# Side-chain substitutions in a nanobody against a helix-turn-helix protein

The target was a DNA-binding helix-turn-helix protein from Eubacteriales, or possibly one domain of it.

Target sequence: MVREKYKSFYARKKKQSAERAYIMEKQKKTWNKIIGENIRRLRISHNETQAELGESIGYGSTTIANYESGERLPDLITAYAIAQRYHVEMEKLMEEDFTNREYKEN

Starting nanobody sequence: QVKLEESGGGLVQAGGSLRLSCAASERADRIGLIAWFRQAPGAEREFVAVIFWAGGATYYADSVKGRFTISRDNAKVTVYLQMNNLKREDTAVYFCAVRRRQEDPSSGDSLQYWGQGTQVTVSS

Co-folded model of the target and the binder:
Amino acid sequence: MVREKYKSFYARKKKQSAERAYIMEKQKKTWNKIIGENIRRLRISHNETQAELGESIGYGSTTIANYESGERLPDLITAYAIAQRYHVEMEKLMEEDFTNREYKEN
Amino acid sequence: QVKLEESGGGLVQAGGSLRLSCAASERADRIGLIAWFRQAPGAEREFVAVIFWAGGATYYADSVKGRFTISRDNAKVTVYLQMNNLKREDTAVYFCAVRRRQEDPSSGDSLQYWGQGTQVTVSS
């Protein structure tokens, strides 16, 4: 269930018109940013450095920085591990923060 | 290269239990995670459970939550999958796989090494 949604975010591409391809690319960047900001917020709220989160999942701090910036999307297993570390459902990692909807800045 | 050896499979009645083992030929501090997957005849391989080595965090597929438990023995570099309340739907070849620790995953997040598999058969 969550696995299929996550794979859809990660793998979605192709077979679209130029206009559709532009829209899909913009949507992909939006999802990467949402997931990255959620990871960053969770990490900071638990008083952890990027190096500490990285160590827990077998990566260095540069990898965590790339996830948080939206440059790289974690794979499914890594995303589940981050969510579990911070005691949230995987679905929450893919959602905009509800409280941030009431503020201009996300 | 990391070698993985699964053991503990077999025939068991529905409602019964089995414990699988996966021994890795790697230093414990070089392991990022070890995961179990399973593949029934004619189906695609599906995720079952994972343990992340440094922190010991675990995660399970919904279909096995509450029934399966993954654990490790750091000294033996071995992972166990305790399977309780087995159902006919759990019949499959079970594979363990390892991802090594990486400073920079530009080469990918993929599971790098896989065992040969051990058969679990649940009869009625």

The site spanned several helices and their connecting loops. Target I57, I77, Y80 and A81 formed a largely nonpolar patch, which the starting nanobody covered with CDR2 and nearby framework residues. CDR3 met a more polar surface that included target E55, Y59, R72 and D75. Residues are numbered sequentially along each chain, not by an antibody convention.

All structures and effects on binding described here came from computation rather than experiment. Each candidate was compared with the parent, the best design up to that point, and replaced it only by ranking better.

## S106G

Binder S106, in CDR3, had no stable contact with the target. Glycine left predicted affinity essentially unchanged. It only grazed target R72, and the serine hydroxyl was probably contributing little.

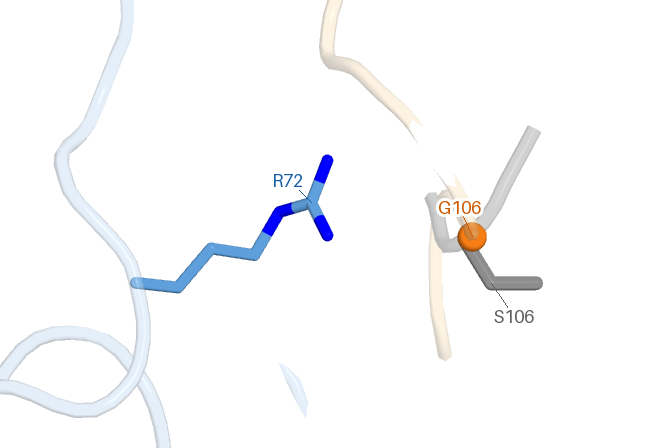
S106G beside target R72, with the old side chain gray, the new one orange and target residues blue, as in all close-ups. These views use one predicted model apiece and draw its polar contacts as dashes; a bond that most other predictions lack is treated as absent in the text.

## L33F/R99D/P105S

In CDR1, binder L33 brushed target I77. In CDR3, R99 formed a salt bridge with target D75, packed against target Y59, and hydrogen-bonded to that tyrosine, T78 and the I57 backbone. Binder P105 rested on target Y59 and R72, its backbone hydrogen-bonding to the latter.

The candidate ranked worse and could not be placed reliably on the target. An aspartate facing target D75 would plausibly be repelled, although the substitutions were not separated.

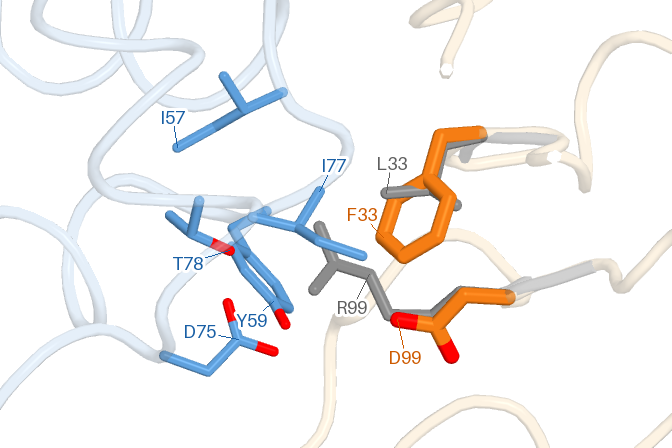
R99D and L33F overlaid on the parent's pose, near target I57, Y59, D75, I77 and T78.

## R99Y

Here binder R99, the partner of target I57, Y59, D75 and T78, was replaced alone. Predicted affinity was lower, and no dependable complex emerged. Tyrosine can pack and donate a hydrogen bond, but it probably could not replace a charged guanidinium group that reached several partners at once.

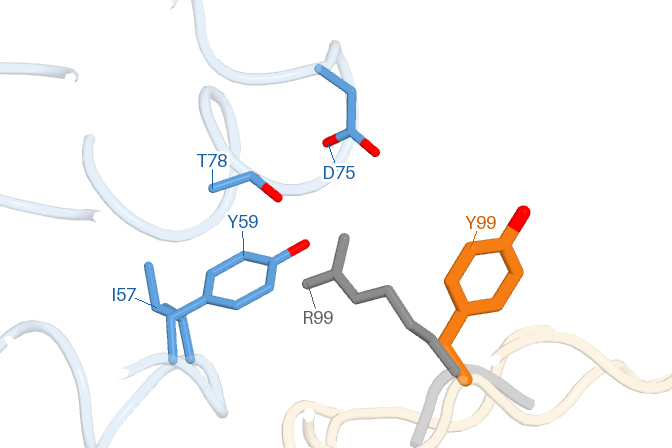
R99Y overlaid on the parent's pose, with target I57, Y59, D75 and T78.

## D109R

Binder D109, in CDR3, formed a salt bridge with target R72 and hydrogen bonds to target Y59, Y67 and the D75 backbone. It also lay against the like-charged D75 side chain.

Reversing its charge brought neither a predicted gain nor a loss. The arginine found no lasting partner, but binder S110 now packed against and hydrogen-bonded to target D75. This contact, with relief of the repulsion, may have offset the lost bonds.

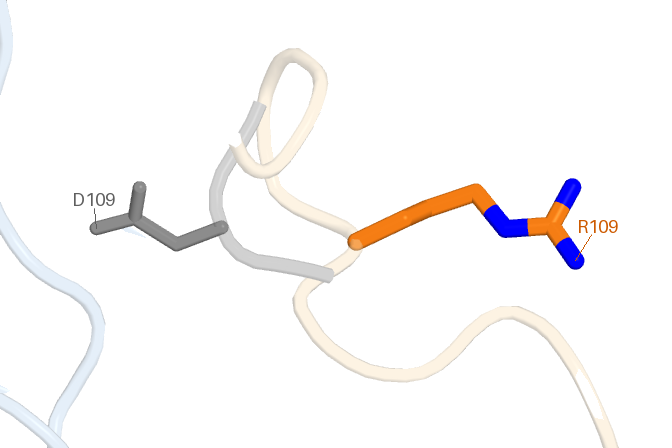
D109R, with the old binder overlaid on the new pose and no target residue near enough to draw.

## T58I/R99K/S106R

Binder T58, in CDR2, lightly touched target Q84, R99 held its network around target D75, and S106 had no stable partner. Together the substitutions were expected to reduce affinity, and the binding mode became uncertain. Lysine kept the charge at position 99 but offers fewer hydrogen-bonding directions than arginine, one possible explanation among these changes.

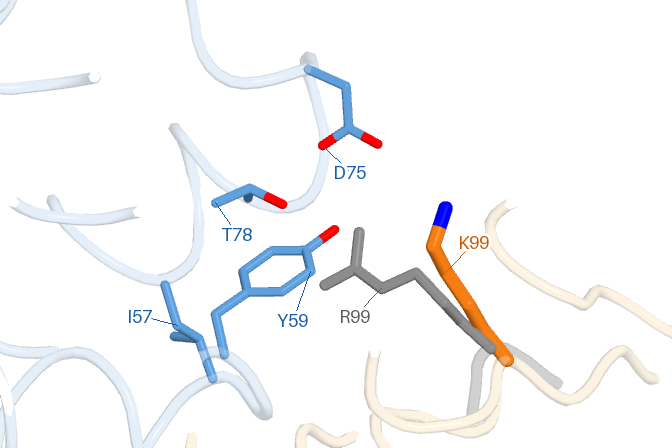
R99K overlaid on the parent's pose, among target I57, Y59, D75 and T78.

## D109F

Phenylalanine replaced the binder aspartate that engaged target Y59, Y67, R72 and D75. The result was a predicted loss, without a reliable pose. Since arginine had been tolerated, removal of the acid was an insufficient explanation. A rigid, nonpolar ring may have been harder to accommodate in these polar surroundings.

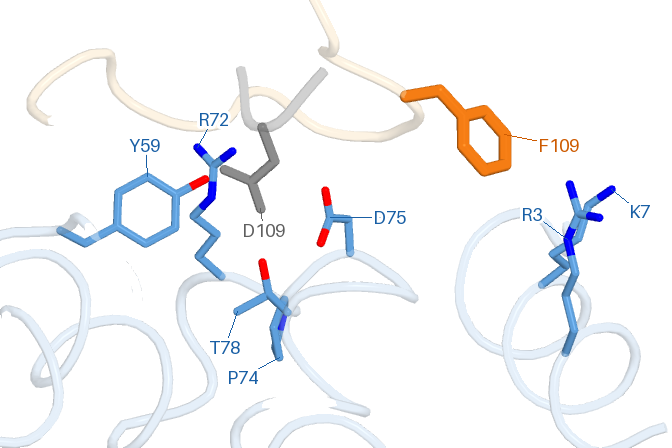
D109F overlaid on the parent's pose, with target residues including Y59, R72, P74 and D75.

## F52L/R99Q/R101K

Binder F52, in CDR2, packed against target I57, I77 and A81, while R99 and R101 in CDR3 paired with target D75 and E55, respectively. This candidate ranked worse, and its position on the target was unresolved. Glutamine could not preserve the salt bridge at position 99, but the other substitutions may also have contributed.

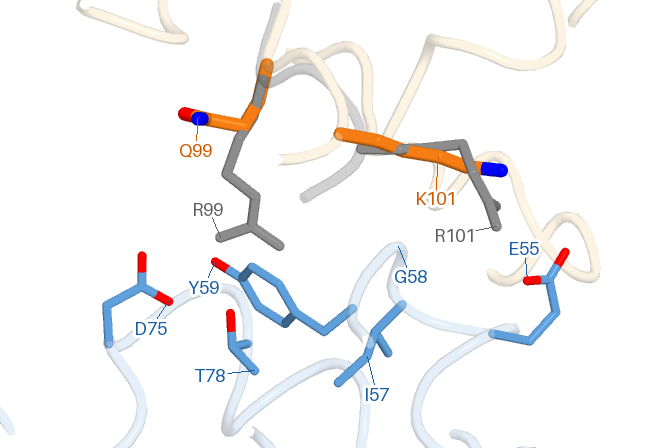
R99Q and R101K overlaid on the parent's pose, near target E55, I57, Y59 and D75.

## R99G/G108Y/D109S

Within CDR3, binder R99 and D109 formed salt bridges with target D75 and R72, respectively, and G108 skimmed R72. Predicted affinity fell, leaving no trustworthy model of the complex. Removing both charged side chains probably deprived the loop of its polar attachment, while the tyrosine's effect remained unknown.

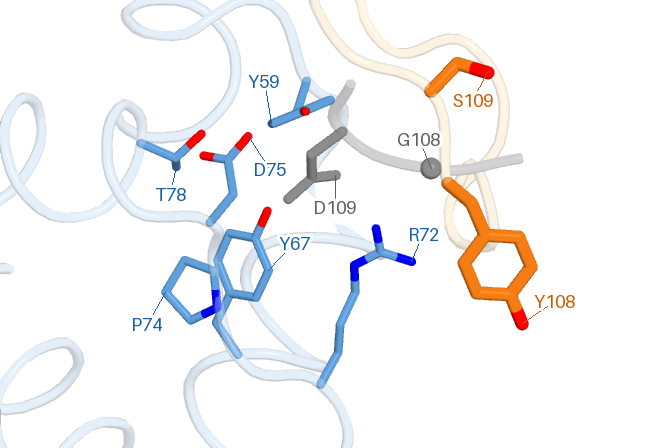
D109S and G108Y overlaid on the parent's pose, with target residues including Y59, Y67, R72 and D75.

## F52S

The ring of binder F52 covered target I57, I77 and A81. With serine in its place, the candidate ranked about level with the parent. The hydroxyl-bearing residue hydrogen-bonded to the target S56 backbone and binder L33 packed against target I57, although binder D109 lost its bond to the target D75 backbone. The new contacts may have compensated for the missing ring.

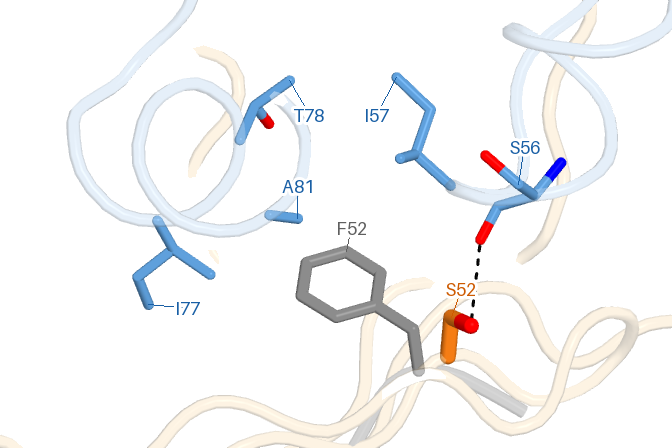
F52S with target S56, I57, I77, T78 and A81.

## G55Q

Binder G55, in CDR2, made only glancing contact with target S56. Glutamine was expected to have little effect on affinity. It packed against that serine, while binder D109 lost its hydrogen bond to target Y67. There appeared to be room for a side chain here, but no net benefit.

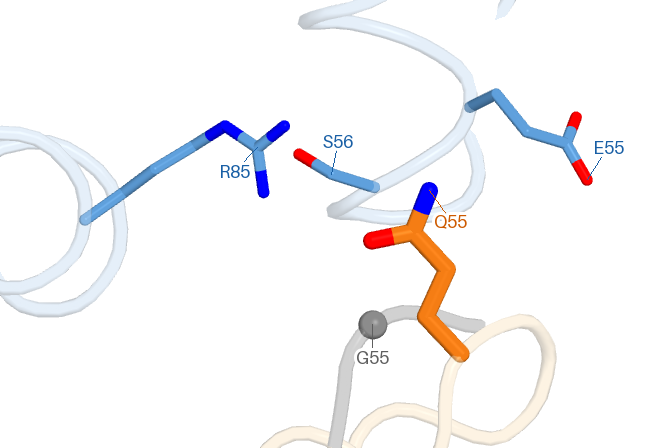
G55Q beside target E55, S56 and R85.

## A54K/R100L/G108K

Binder A54, in CDR2, packed against target E55. In CDR3, R100 had no stable contact and G108 just reached target R72. Predicted affinity was higher, and this candidate became the parent.

Binder K54 kept the packing and added a salt bridge with target E55, whose backbone also gained a hydrogen bond from binder R101. L100 only brushed target G58, as K108 did target Y59 and R72. The new charge pair was the most evident explanation, though it was not tested alone.

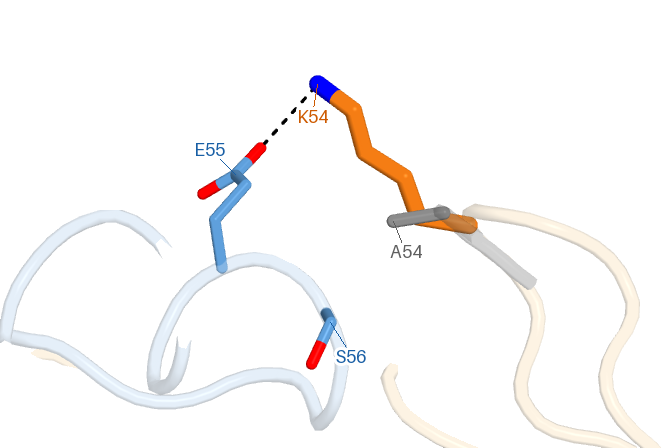
A54K beside target E55 and S56.

## Y59R

The binder's own Y59, in CDR2, packed against target Y80. Arginine gave a predicted gain and was carried forward.

It maintained that packing, while binder G55 gained a backbone-to-backbone hydrogen bond with target S56 and binder A57 settled against target A81. Binder F47 lost its packing on target I77, R99 its bond to the target I57 backbone, and R101 its salt bridge with target E55. The benefit may therefore have come from reseating CDR2, since the arginine showed no new charge pair.

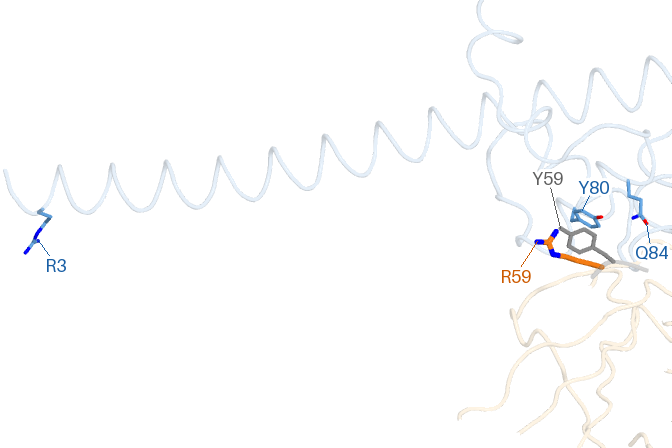
Binder Y59R with target R3, Y80 and Q84.

## F52D

In the new parent, binder F52 still lay against target I57, I77 and A81. Aspartate was expected to reduce affinity sharply, and no convincing pose was found. Serine had been tolerated in the starting design, so the likelier problem was a charge buried against nonpolar residues, although the parent had also changed.

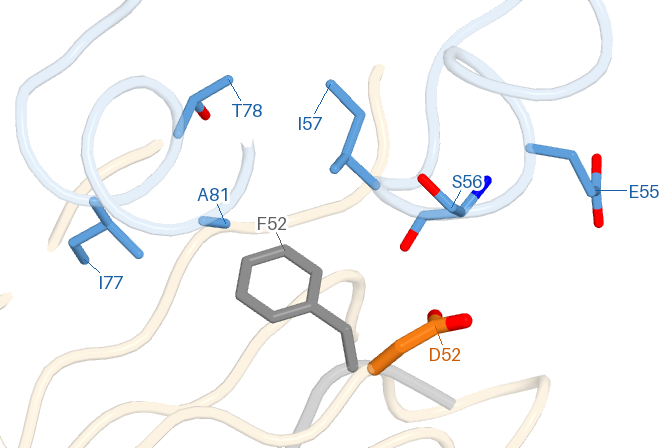
F52D with target residues including E55, I57, I77 and A81.

## D29E/R59L/L111F

Binder R59 packed against target Y80, whereas D29 in CDR1 and L111 in CDR3 lacked stable contacts. The combination ranked better and became the parent.

Binder L59 packed against both target I77 and Y80, F111 lightly touched I77, and E29 remained unengaged. Leucine plausibly suited this nonpolar patch, but its contribution could not be separated from the others.

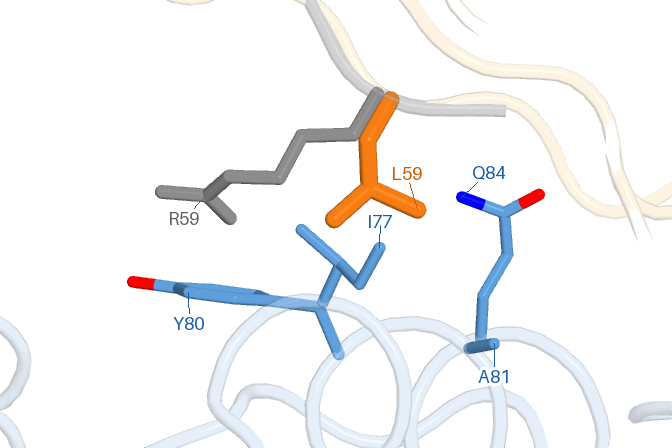
R59L with target I77, Y80, A81 and Q84.

## T58N/R99S/D109E

The backbone of binder T58 now hydrogen-bonded to target Q84. Binder R99 and D109 both hydrogen-bonded to target Y59 and kept their salt bridges with target D75 and R72. A large predicted loss followed, with no reliable placement of the nanobody. Serine could not supply the arginine's reach or charge, and the longer acid at position 109 may have added strain.

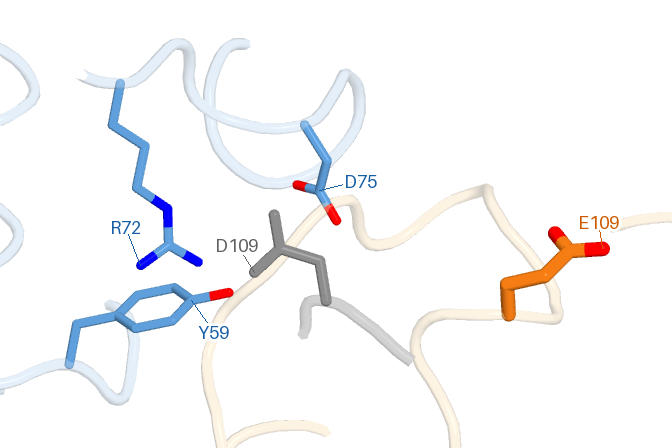
D109E overlaid on the parent's pose, with target Y59, R72 and D75.

## F52N/P105V/F111L

Binder F52 covered target I57, I77 and A81, and F111 grazed I77. Binder P105 now packed against target T62, retaining its backbone bond to target R72. Predicted affinity was much lower, and the pose was uncertain. Lost CDR2 packing and a CDR3 freed from proline's constraint were both possible causes.

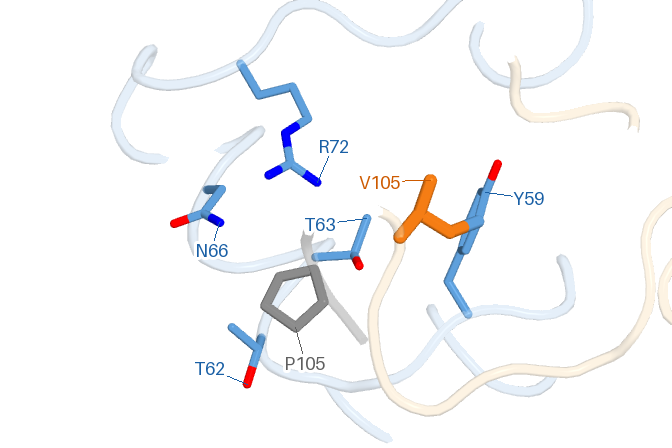
P105V with target Y59, T62, T63, N66 and R72.

## G32S/P105L/D109K

Binder G32, in CDR1, skimmed target G58, P105 contacted target T62 and R72, and D109 engaged target Y59, R72 and D75. The candidate ranked far worse.

Binder S32 hydrogen-bonded to the target I57 backbone and L105 packed against target T63, N66 and R72, but K109 had no stable partner. Binder F47 and V50 regained target I77, and R99 regained target T78, while binder G55 and A57 lost their hold on target S56 and A81. The added contacts apparently could not compensate for the disturbance of CDR2 and the lost bonds to target R72.

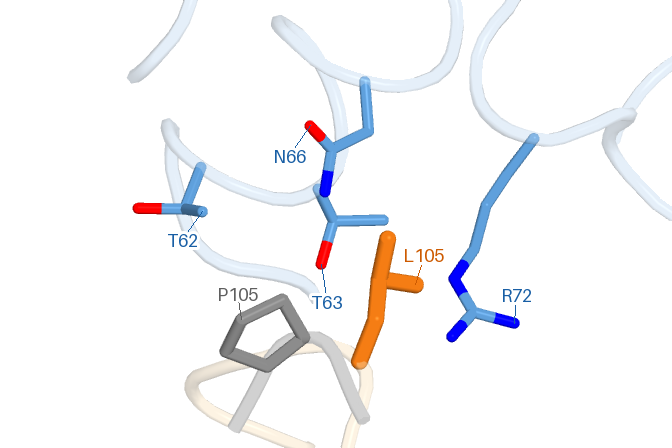
P105L beside target T62, T63, N66 and R72.

## L33F/P105V/D109S

Binder L33 lay at the edge of target I77, while P105 and D109 both bonded to target R72. These substitutions were expected to reduce affinity greatly, and yielded no dependable complex. Altering two partners of R72 together may have loosened CDR3, though a bulkier residue at position 33 could also have interfered.

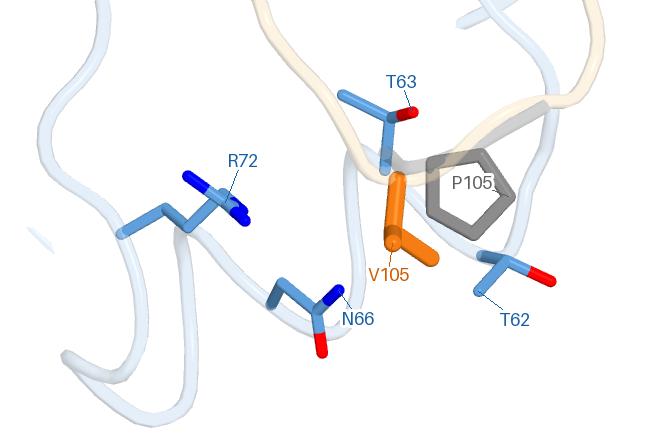
P105V with target T62, T63, N66 and R72.

## G55V/R101W/S107Y

Binder G55 and S107 hydrogen-bonded through their backbones to target S56 and R72, respectively, and R101 only brushed target G58. The outcome was a predicted loss.

Binder V55 packed against target S56 and W101 against target E55, G58 and Y59, but Y107 made no lasting contact and both backbone bonds disappeared. Binder F47 gained packing on target I77, and L59 on target A81 and Q84, while binder F52 left I77 and A57 left A81. Extra bulk seemed a poor exchange for the backbone bonds, though no single substitution could be blamed.

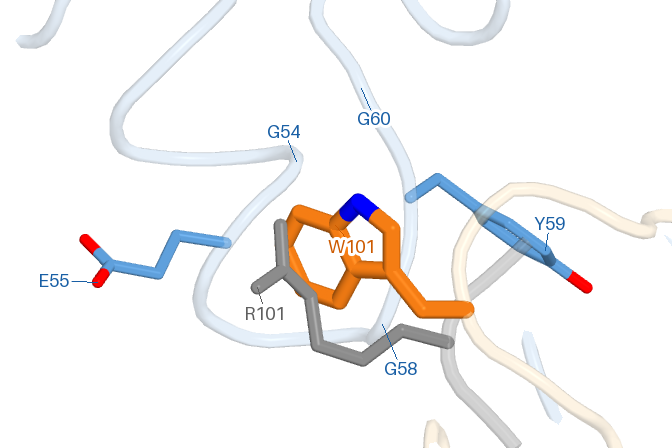
R101W with target G54, E55, G58, Y59 and G60.

## The resulting design

The best design carried D29E/A54K/Y59L/R100L/G108K/L111F. It ranked far better than the starting nanobody, and its interface was predicted with confidence.

Final nanobody sequence: QVKLEESGGGLVQAGGSLRLSCAASERAERIGLIAWFRQAPGAEREFVAVIFWKGGATLYADSVKGRFTISRDNAKVTVYLQMNNLKREDTAVYFCAVRLRQEDPSSKDSFQYWGQGTQVTVSS

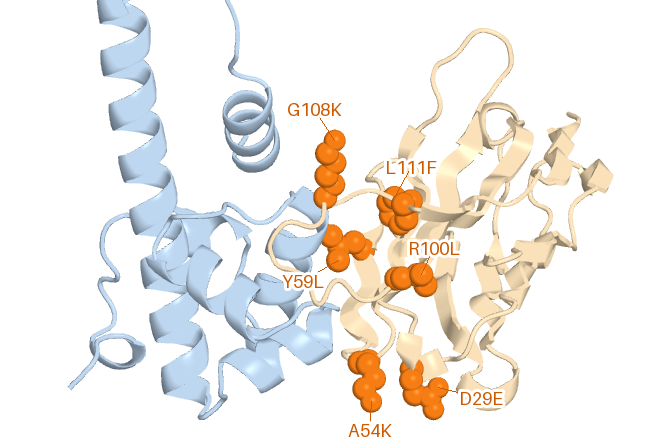
The final complex, with the target pale blue, the binder pale orange and side chains that differ from the start as orange spheres.

## What the target favored in a binder

In CDR3, the predictions favored arginine at binder position 99, pairing with target D75 and hydrogen-bonding to target Y59. Every candidate that replaced it ranked worse, although only tyrosine was tested alone. The same held for P105, but always in combination with other substitutions. Binder D109 paired with target R72 yet was less strictly required, since arginine was tolerated in the starting design where phenylalanine was not.

In CDR2, the predictions favored nonpolar packing by F52, A57 and L59 over target I57, I77, Y80 and A81, with lysine at position 54 facing target E55. The leucine and lysine each arrived with other substitutions, so their individual benefits remained inferred. Framework D62 added a salt bridge with target R3.

Backbone hydrogen bonds completed the modelled interface, linking binder G55 to target S56, T58 to target Q84, Q102 to target G58, and P105 and S107 to target R72. The predictions argued against an acid at binder position 52, a nonpolar ring at 109, any loss of R99, and added bulk that came at the expense of these backbone bonds.